The target is an HMA domain-containing protein from a Pseudomonadota bacterium.

Target sequence: MRAVVIAISGMNNAAVARSVRSALELIRGVQDVEVRPQSAEAHVRFDPELVDDWQLCRAVQAVGCRGELRT

Starting nanobody, numbered sequentially: QVKLQQSGGGLVQPGGSLRLSCAASESIGSINVMGWYRQAPGNQRELVATINSAGFALYADSVKGRFTISRDNAKNTVYLQMNNLEPGDTAVYYCNLFVVYPDGRPAEYWGQGTQVTVSS

Folding the sequences together gives this model.
Amino acid sequence: MRAVVIAISGMNNAAVARSVRSALELIRGVQDVEVRPQSAEAHVRFDPELVDDWQLCRAVQAVGCRGELRT
Amino acid sequence: QVKLQQSGGGLVQPGGSLRLSCAASESIGSINVMGWYRQAPGNQRELVATINSAGFALYADSVKGRFTISRDNAKNTVYLQMNNLEPGDTAVYYCNLFVVYPDGRPAEYWGQGTQVTVSS
């Protein structure tokens, strides 16, 4: 299991935040998702054998946001 | 499984225009984003523009106001209209598709690349 924090731009309301959570939770290999609108972040635990961290950022793009991995 | 077929590109003078096209070989699910990345010699591949299935577009700052991305969902095709081209736009342009299938499987596909050269 790995954990990452994704900085998210464009997450401007609760509906968008729910869309981000739902898209990430759909992905096979994602264990836990916590979306923090106040800090514009998603905290994701996942199985790196099934999905990689860049694919998580691409799922954020697919819902209309910009995602960047934090170190 | 999905193939991305690119067309367009070529040599153009500064200030000129080009239109790139990229067609996906299959219908794409609802959670997806298509777009364009570019890579110049000696540089990392960089985002140019993306557009999701609902039509929401994102652009790199360097191309805002000059490039327009659009998509035709019925044709599974994305287009990049490139206006006021500059020598700094010279690169290989790659079409990209990211999709999450209904069973949750993530997938990423790349086109073959097309050269865009802006030179006098």

All structures and binding effects here are computed estimates that experiments would have to confirm.

## Step 1: positions 33 and 106

With valine 33 changed to aspartate and proline 106 to threonine, the modelled binder is seemingly weaker. In CDR1, Asp33 keeps valine's contacts with target Gln61 and Ala62, adding a salt bridge to target Arg58 and a hydrogen bond to Gln61. In CDR3, Thr106 hydrogen-bonds to target Gln55 but loses Val51. Binder Tyr59 also loses its backbone bond to target Arg66. The polar gains apparently don't cover the losses.

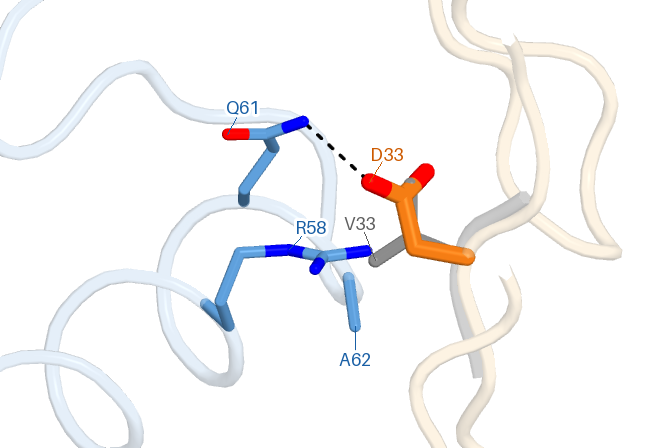
Valine 33 to aspartate beside target Arg58, Gln61 and Ala62, with the old side chain gray, the new orange and the target blue. Dashes in these pictures mark polar contacts in a single prediction; the description keeps to bonds found in a majority of the models.

## Step 2: positions 103 and 104

Aspartate 103 to asparagine with glycine 104 to aspartate is one to drop, with binding predicted to worsen. Neutral Asn103 trades the salt bridge to target Arg28 for a backbone bond to target Leu26. Asp104 only keeps glycine's backbone bond to Arg28, so moving the charge along doesn't restore the bridge.

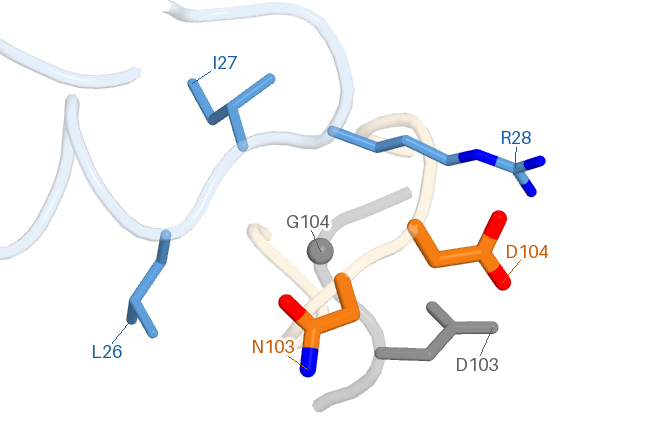
Aspartate 103 to asparagine and glycine 104 to aspartate, near target Leu26, Ile27 and Arg28.

## Step 3: positions 102 and 104

Proline 102 to tyrosine and glycine 104 to phenylalanine take predicted binding down against the parent. Proline grazed target Leu26, while tyrosine finds no steady partner. Phe104 reaches Leu26 and keeps the backbone bond, but binder Tyr59 and Asn96 lose their bonds to target Arg66 and Arg58. The extra bulk may disturb the wider fit.

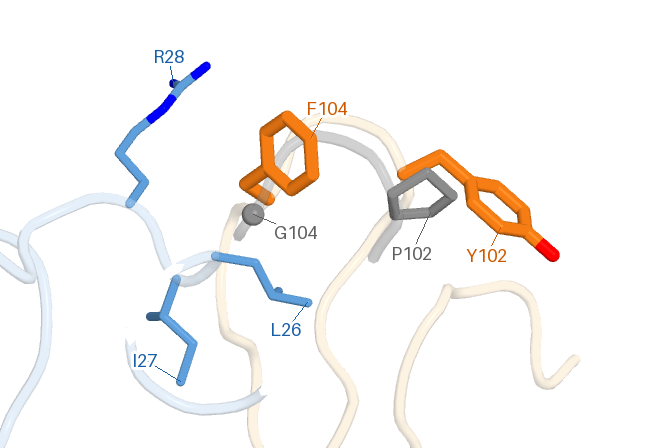
Proline 102 to tyrosine and glycine 104 to phenylalanine, near target Leu26, Ile27 and Arg28.

## Step 4: positions 58 and 108

With leucine 58 changed to glutamine and glutamate 108 to aspartate, the modelled binder is seemingly stronger and becomes the parent. In CDR2, leucine simply lay against target Arg66. Glutamine keeps that contact, adds Cys65 and hydrogen-bonds to the backbone of Gly64, a good use for an amide. The shorter Asp108 retains the salt bridge to target Arg58 and gains a bond to Gln55. Either change could be offsetting the loss of binder Asn96's bond to Arg58.

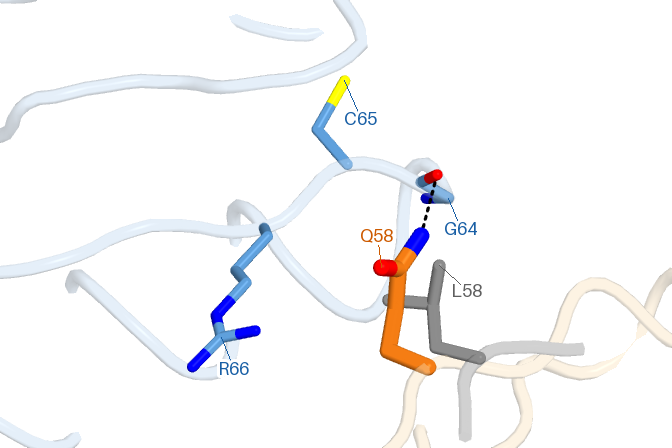
Leucine 58 to glutamine beside target Gly64, Cys65 and Arg66.

## Step 5: positions 32 and 98

Asparagine 32 to lysine with phenylalanine 98 to tyrosine is a drop, with far worse predicted binding. Lys32 loses a faint contact with target Ala62. In CDR3, Phe98 covered target Gln55, Arg58 and Ala59, whereas tyrosine meets Arg58 and Ala62. The pose shifts, and binder Asn52 and Gln58 lose their bonds to the target backbone. Perhaps the hydroxyl doesn't fit, though lysine may contribute.

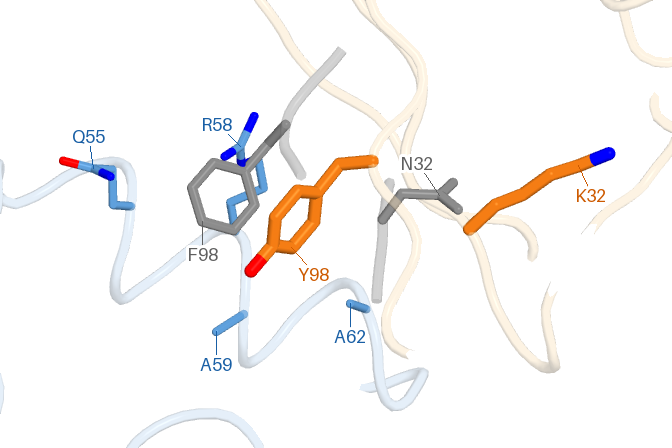
Asparagine 32 to lysine and phenylalanine 98 to tyrosine, with target Gln55, Arg58, Ala59 and Ala62.

## Step 6: positions 103 and 104

Aspartate 103 to tryptophan and glycine 104 to threonine send predicted binding far below the parent's. Trp103 rests on target Leu26 and bonds to its backbone, but cannot pair with Arg28's charge. Thr104 preserves glycine's backbone bond. The hydrogen bonds gained in step 4 also disappear, suggesting effects well beyond the loop.

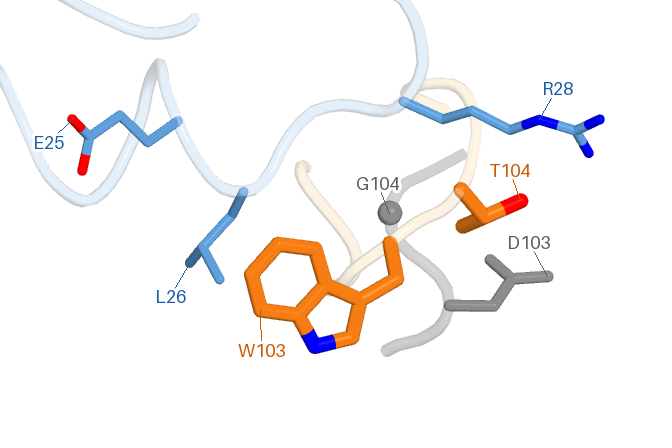
Aspartate 103 to tryptophan and glycine 104 to threonine, near target Glu25, Leu26 and Arg28.

## Step 7: positions 59 and 98

With tyrosine 59 changed to phenylalanine and phenylalanine 98 to asparagine, the modelled binder looks much weaker. It has no reliable placement, so there are no new contacts to read. Tyr59 bonded to target Arg66 through its backbone, which phenylalanine shares, so I suspect the loss of the ring at 98.

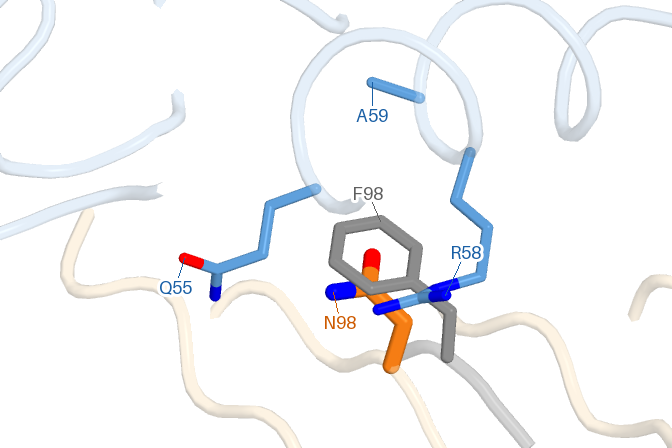
Phenylalanine 98 to asparagine, with target Gln55, Arg58 and Ala59.

## Step 8: positions 50 and 100

Threonine 50 to valine with valine 100 to proline is a drop, predicted to bind far worse and without a trustworthy pose. Thr50, in CDR2, only brushed target Gln61, while Val100 sat against target Ile27. Proline restricts the backbone and might bend CDR3 away, but the changes can't be separated.

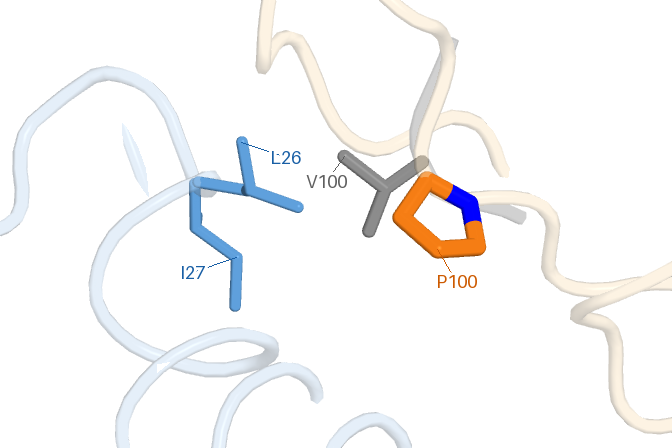
Valine 100 to proline beside target Leu26 and Ile27.

## Step 9: positions 53 and 56

Serine 53 to valine and phenylalanine 56 to asparagine, both in CDR2, bring predicted binding up, giving a new parent. Neither residue at 53 holds a target contact. Phe56 skimmed target Gly64, and asparagine skims Val63 and Gly64. The ring seems dispensable, but the contacts don't explain the gain.

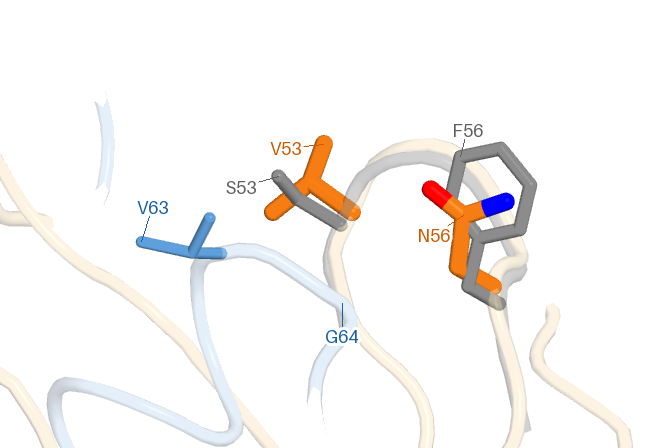
Serine 53 to valine and phenylalanine 56 to asparagine, with target Val63 and Gly64.

## Step 10: positions 105 and 106

With arginine 105 changed to histidine and proline 106 to isoleucine, the modelled binder appears much weaker. Histidine makes fuller contact with target Arg28 than arginine did. Isoleucine keeps target Ile27 and Gln55 but misses Val51, as threonine did, and binder Gln58 loses its bond to target Gly64. Proline may supply both fit and loop stiffness.

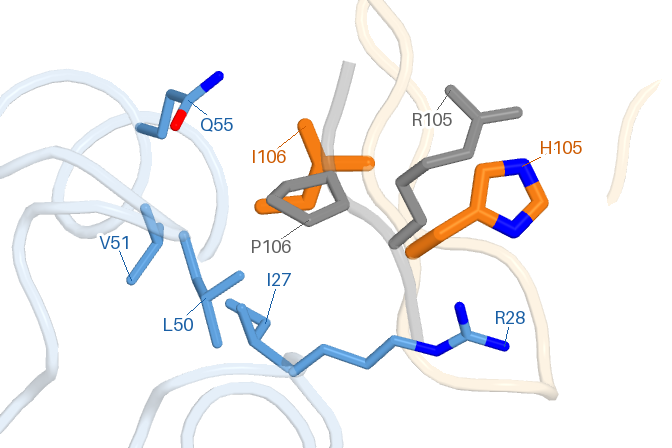
Arginine 105 to histidine and proline 106 to isoleucine, with target Ile27, Arg28, Leu50, Val51 and Gln55.

## Step 11: positions 103 and 104

Aspartate 103 to tyrosine with glycine 104 to asparagine is a drop, with much poorer predicted binding. Like tryptophan, Tyr103 exchanges the salt bridge to target Arg28 for packing and a backbone bond at target Leu26. Asn104 keeps its backbone bond, while binder Tyr59 loses its own. An aromatic ring again seems a poor substitute for the charge.

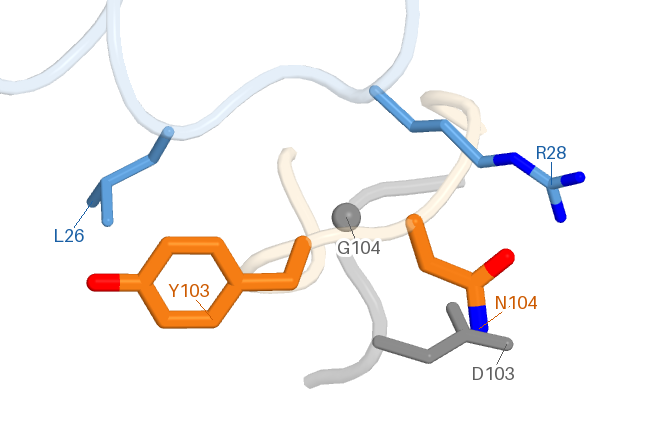
Aspartate 103 to tyrosine and glycine 104 to asparagine, near target Leu26 and Arg28.

## Step 12: positions 50 and 98

Threonine 50 to valine and phenylalanine 98 to aspartate put predicted binding far below the parent's, with no dependable pose. An acid near target Arg58 sounds attractive, but probably cannot replace the ring's broad contact with the helix. Val50 also featured in step 8, so it remains a suspect.

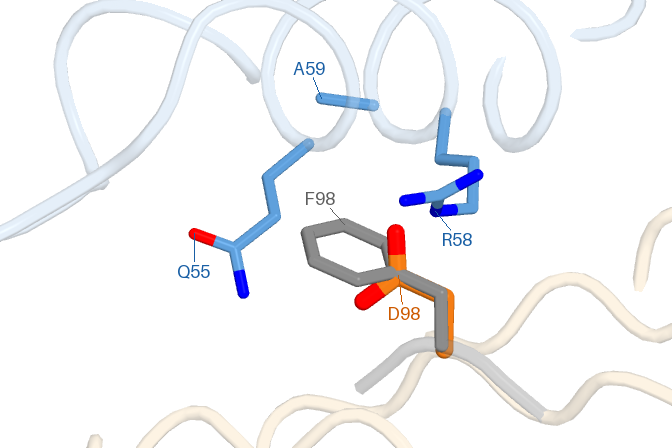
Phenylalanine 98 to aspartate, laid onto the parent's pose, with target Gln55, Arg58 and Ala59.

## Step 13: positions 33 and 56

With valine 33 changed to tryptophan and asparagine 56 to arginine, the modelled binder is seemingly weaker. Valine fitted against target Arg58, Gln61 and Ala62, whereas tryptophan meets Ala23, Ala62 and Val63 in a shifted pose. Arg56 finds no lasting partner, and binder Asn52 and Gln58 lose their bonds to the target backbone. Tryptophan is plausibly too large for valine's place.

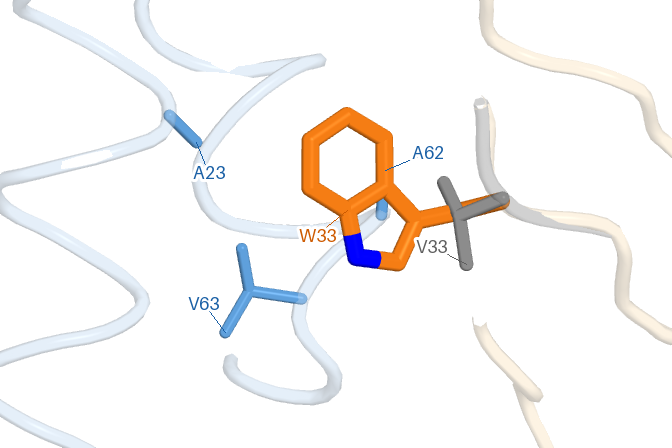
Valine 33 to tryptophan, with the parent laid onto the new pose, near target Ala23, Ala62 and Val63.

## Step 14: positions 100 and 104

Valine 100 to tryptophan with glycine 104 to leucine is a drop, expected to bind far worse and lacking a credible placement. Valine nestled against target Leu26 and Ile27, and glycine bonded to Arg28's backbone. Other large residues at 104 kept that bond, so crowding at 100 is my guess.

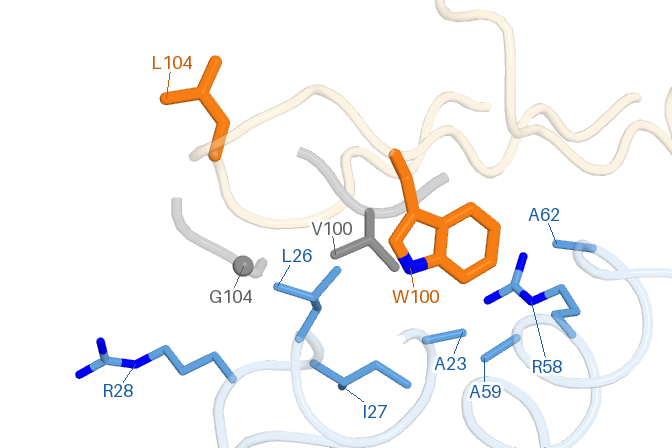
Valine 100 to tryptophan and glycine 104 to leucine, with target residues including Leu26, Ile27, Arg28 and Ala59.

## Step 15: positions 50 and 103

Threonine 50 to tyrosine and aspartate 103 to glutamate take predicted binding sharply down. Tyr50 makes firmer contact with target Gln61, but binder Gln58 loses its packing against target Cys65 and Arg66. Glu103 keeps the charge yet has no steady contact with Arg28 or any other target residue, suggesting that length matters too.

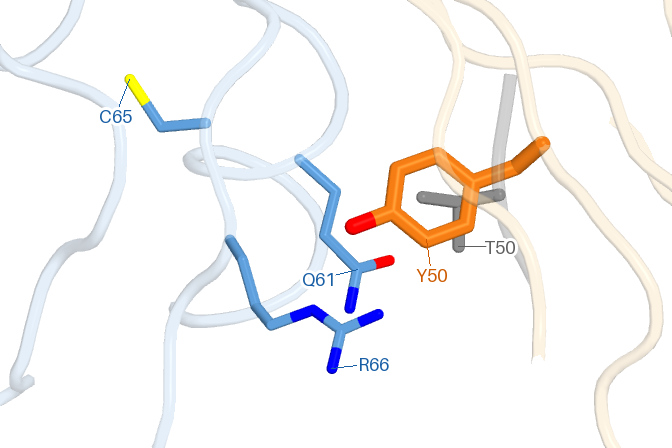
Threonine 50 to tyrosine, with target Gln61, Cys65 and Arg66.

## Step 16: positions 30 and 100

With serine 30 changed to glycine and valine 100 to isoleucine, the modelled binder is seemingly stronger and is kept. Gly30, in CDR1, gives up a marginal contact with target Leu26, and binder Pro106 loses target Gln55. Ile100 meets target Leu26 and Ile27 just as valine did. Its extra carbon may fill this hydrophobic patch better, though glycine could share the credit.

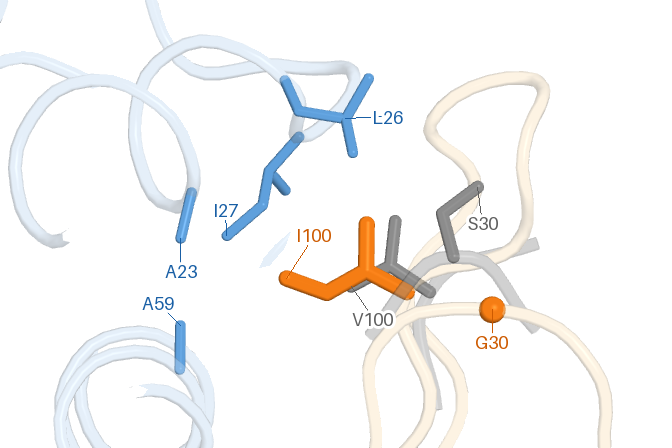
Serine 30 to glycine and valine 100 to isoleucine, with target Ala23, Leu26, Ile27 and Ala59.

## What the predictions favor

The best design carries the changes from steps 4, 9 and 16. Its modelled interface is confident, and it is predicted to bind far better than the start.

Final sequence: QVKLQQSGGGLVQPGGSLRLSCAASESIGGINVMGWYRQAPGNQRELVATINVAGNAQYADSVKGRFTISRDNAKNTVYLQMNNLEPGDTAVYYCNLFVIYPDGRPADYWGQGTQVTVSS

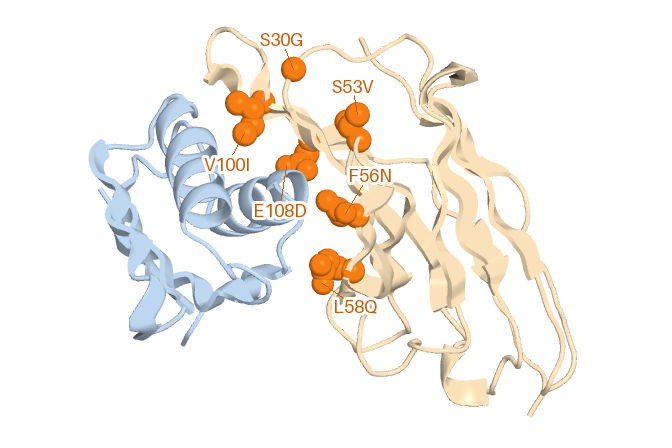
The final complex, with the target pale blue, the binder pale orange and side chains that differ from the start as orange spheres.

Since every change came paired, these preferences are inferences. The predictions favor close-fitting nonpolar side chains on the binder: Phe98 and Val33 on the target helix spanning Gln55 to Ala62, Ile100 against target Leu26 and Ile27, and Pro106 against target Ile27 and Val51.

Around these, the target's arginines take aspartates. Binder Asp103 pairs with Arg28, Asp108 with Arg58, and framework Asp61 with Arg66. Hydrogen bonds complete the fit: binder Asn52 and Gln58 reach the target backbone at Ala62 and Gly64, framework Tyr37 meets target Arg58, and the backbones of binder Tyr59 and Gly104 hold target Arg66 and Arg28.

The models argue against replacing Phe98, Asp103 or Pro106, even conservatively, and against tryptophan at 33 or 100 or proline at 100. Every variant that altered Thr50 or Gly104 also fared worse. A new local contact seldom seems worthwhile when established ones are lost elsewhere.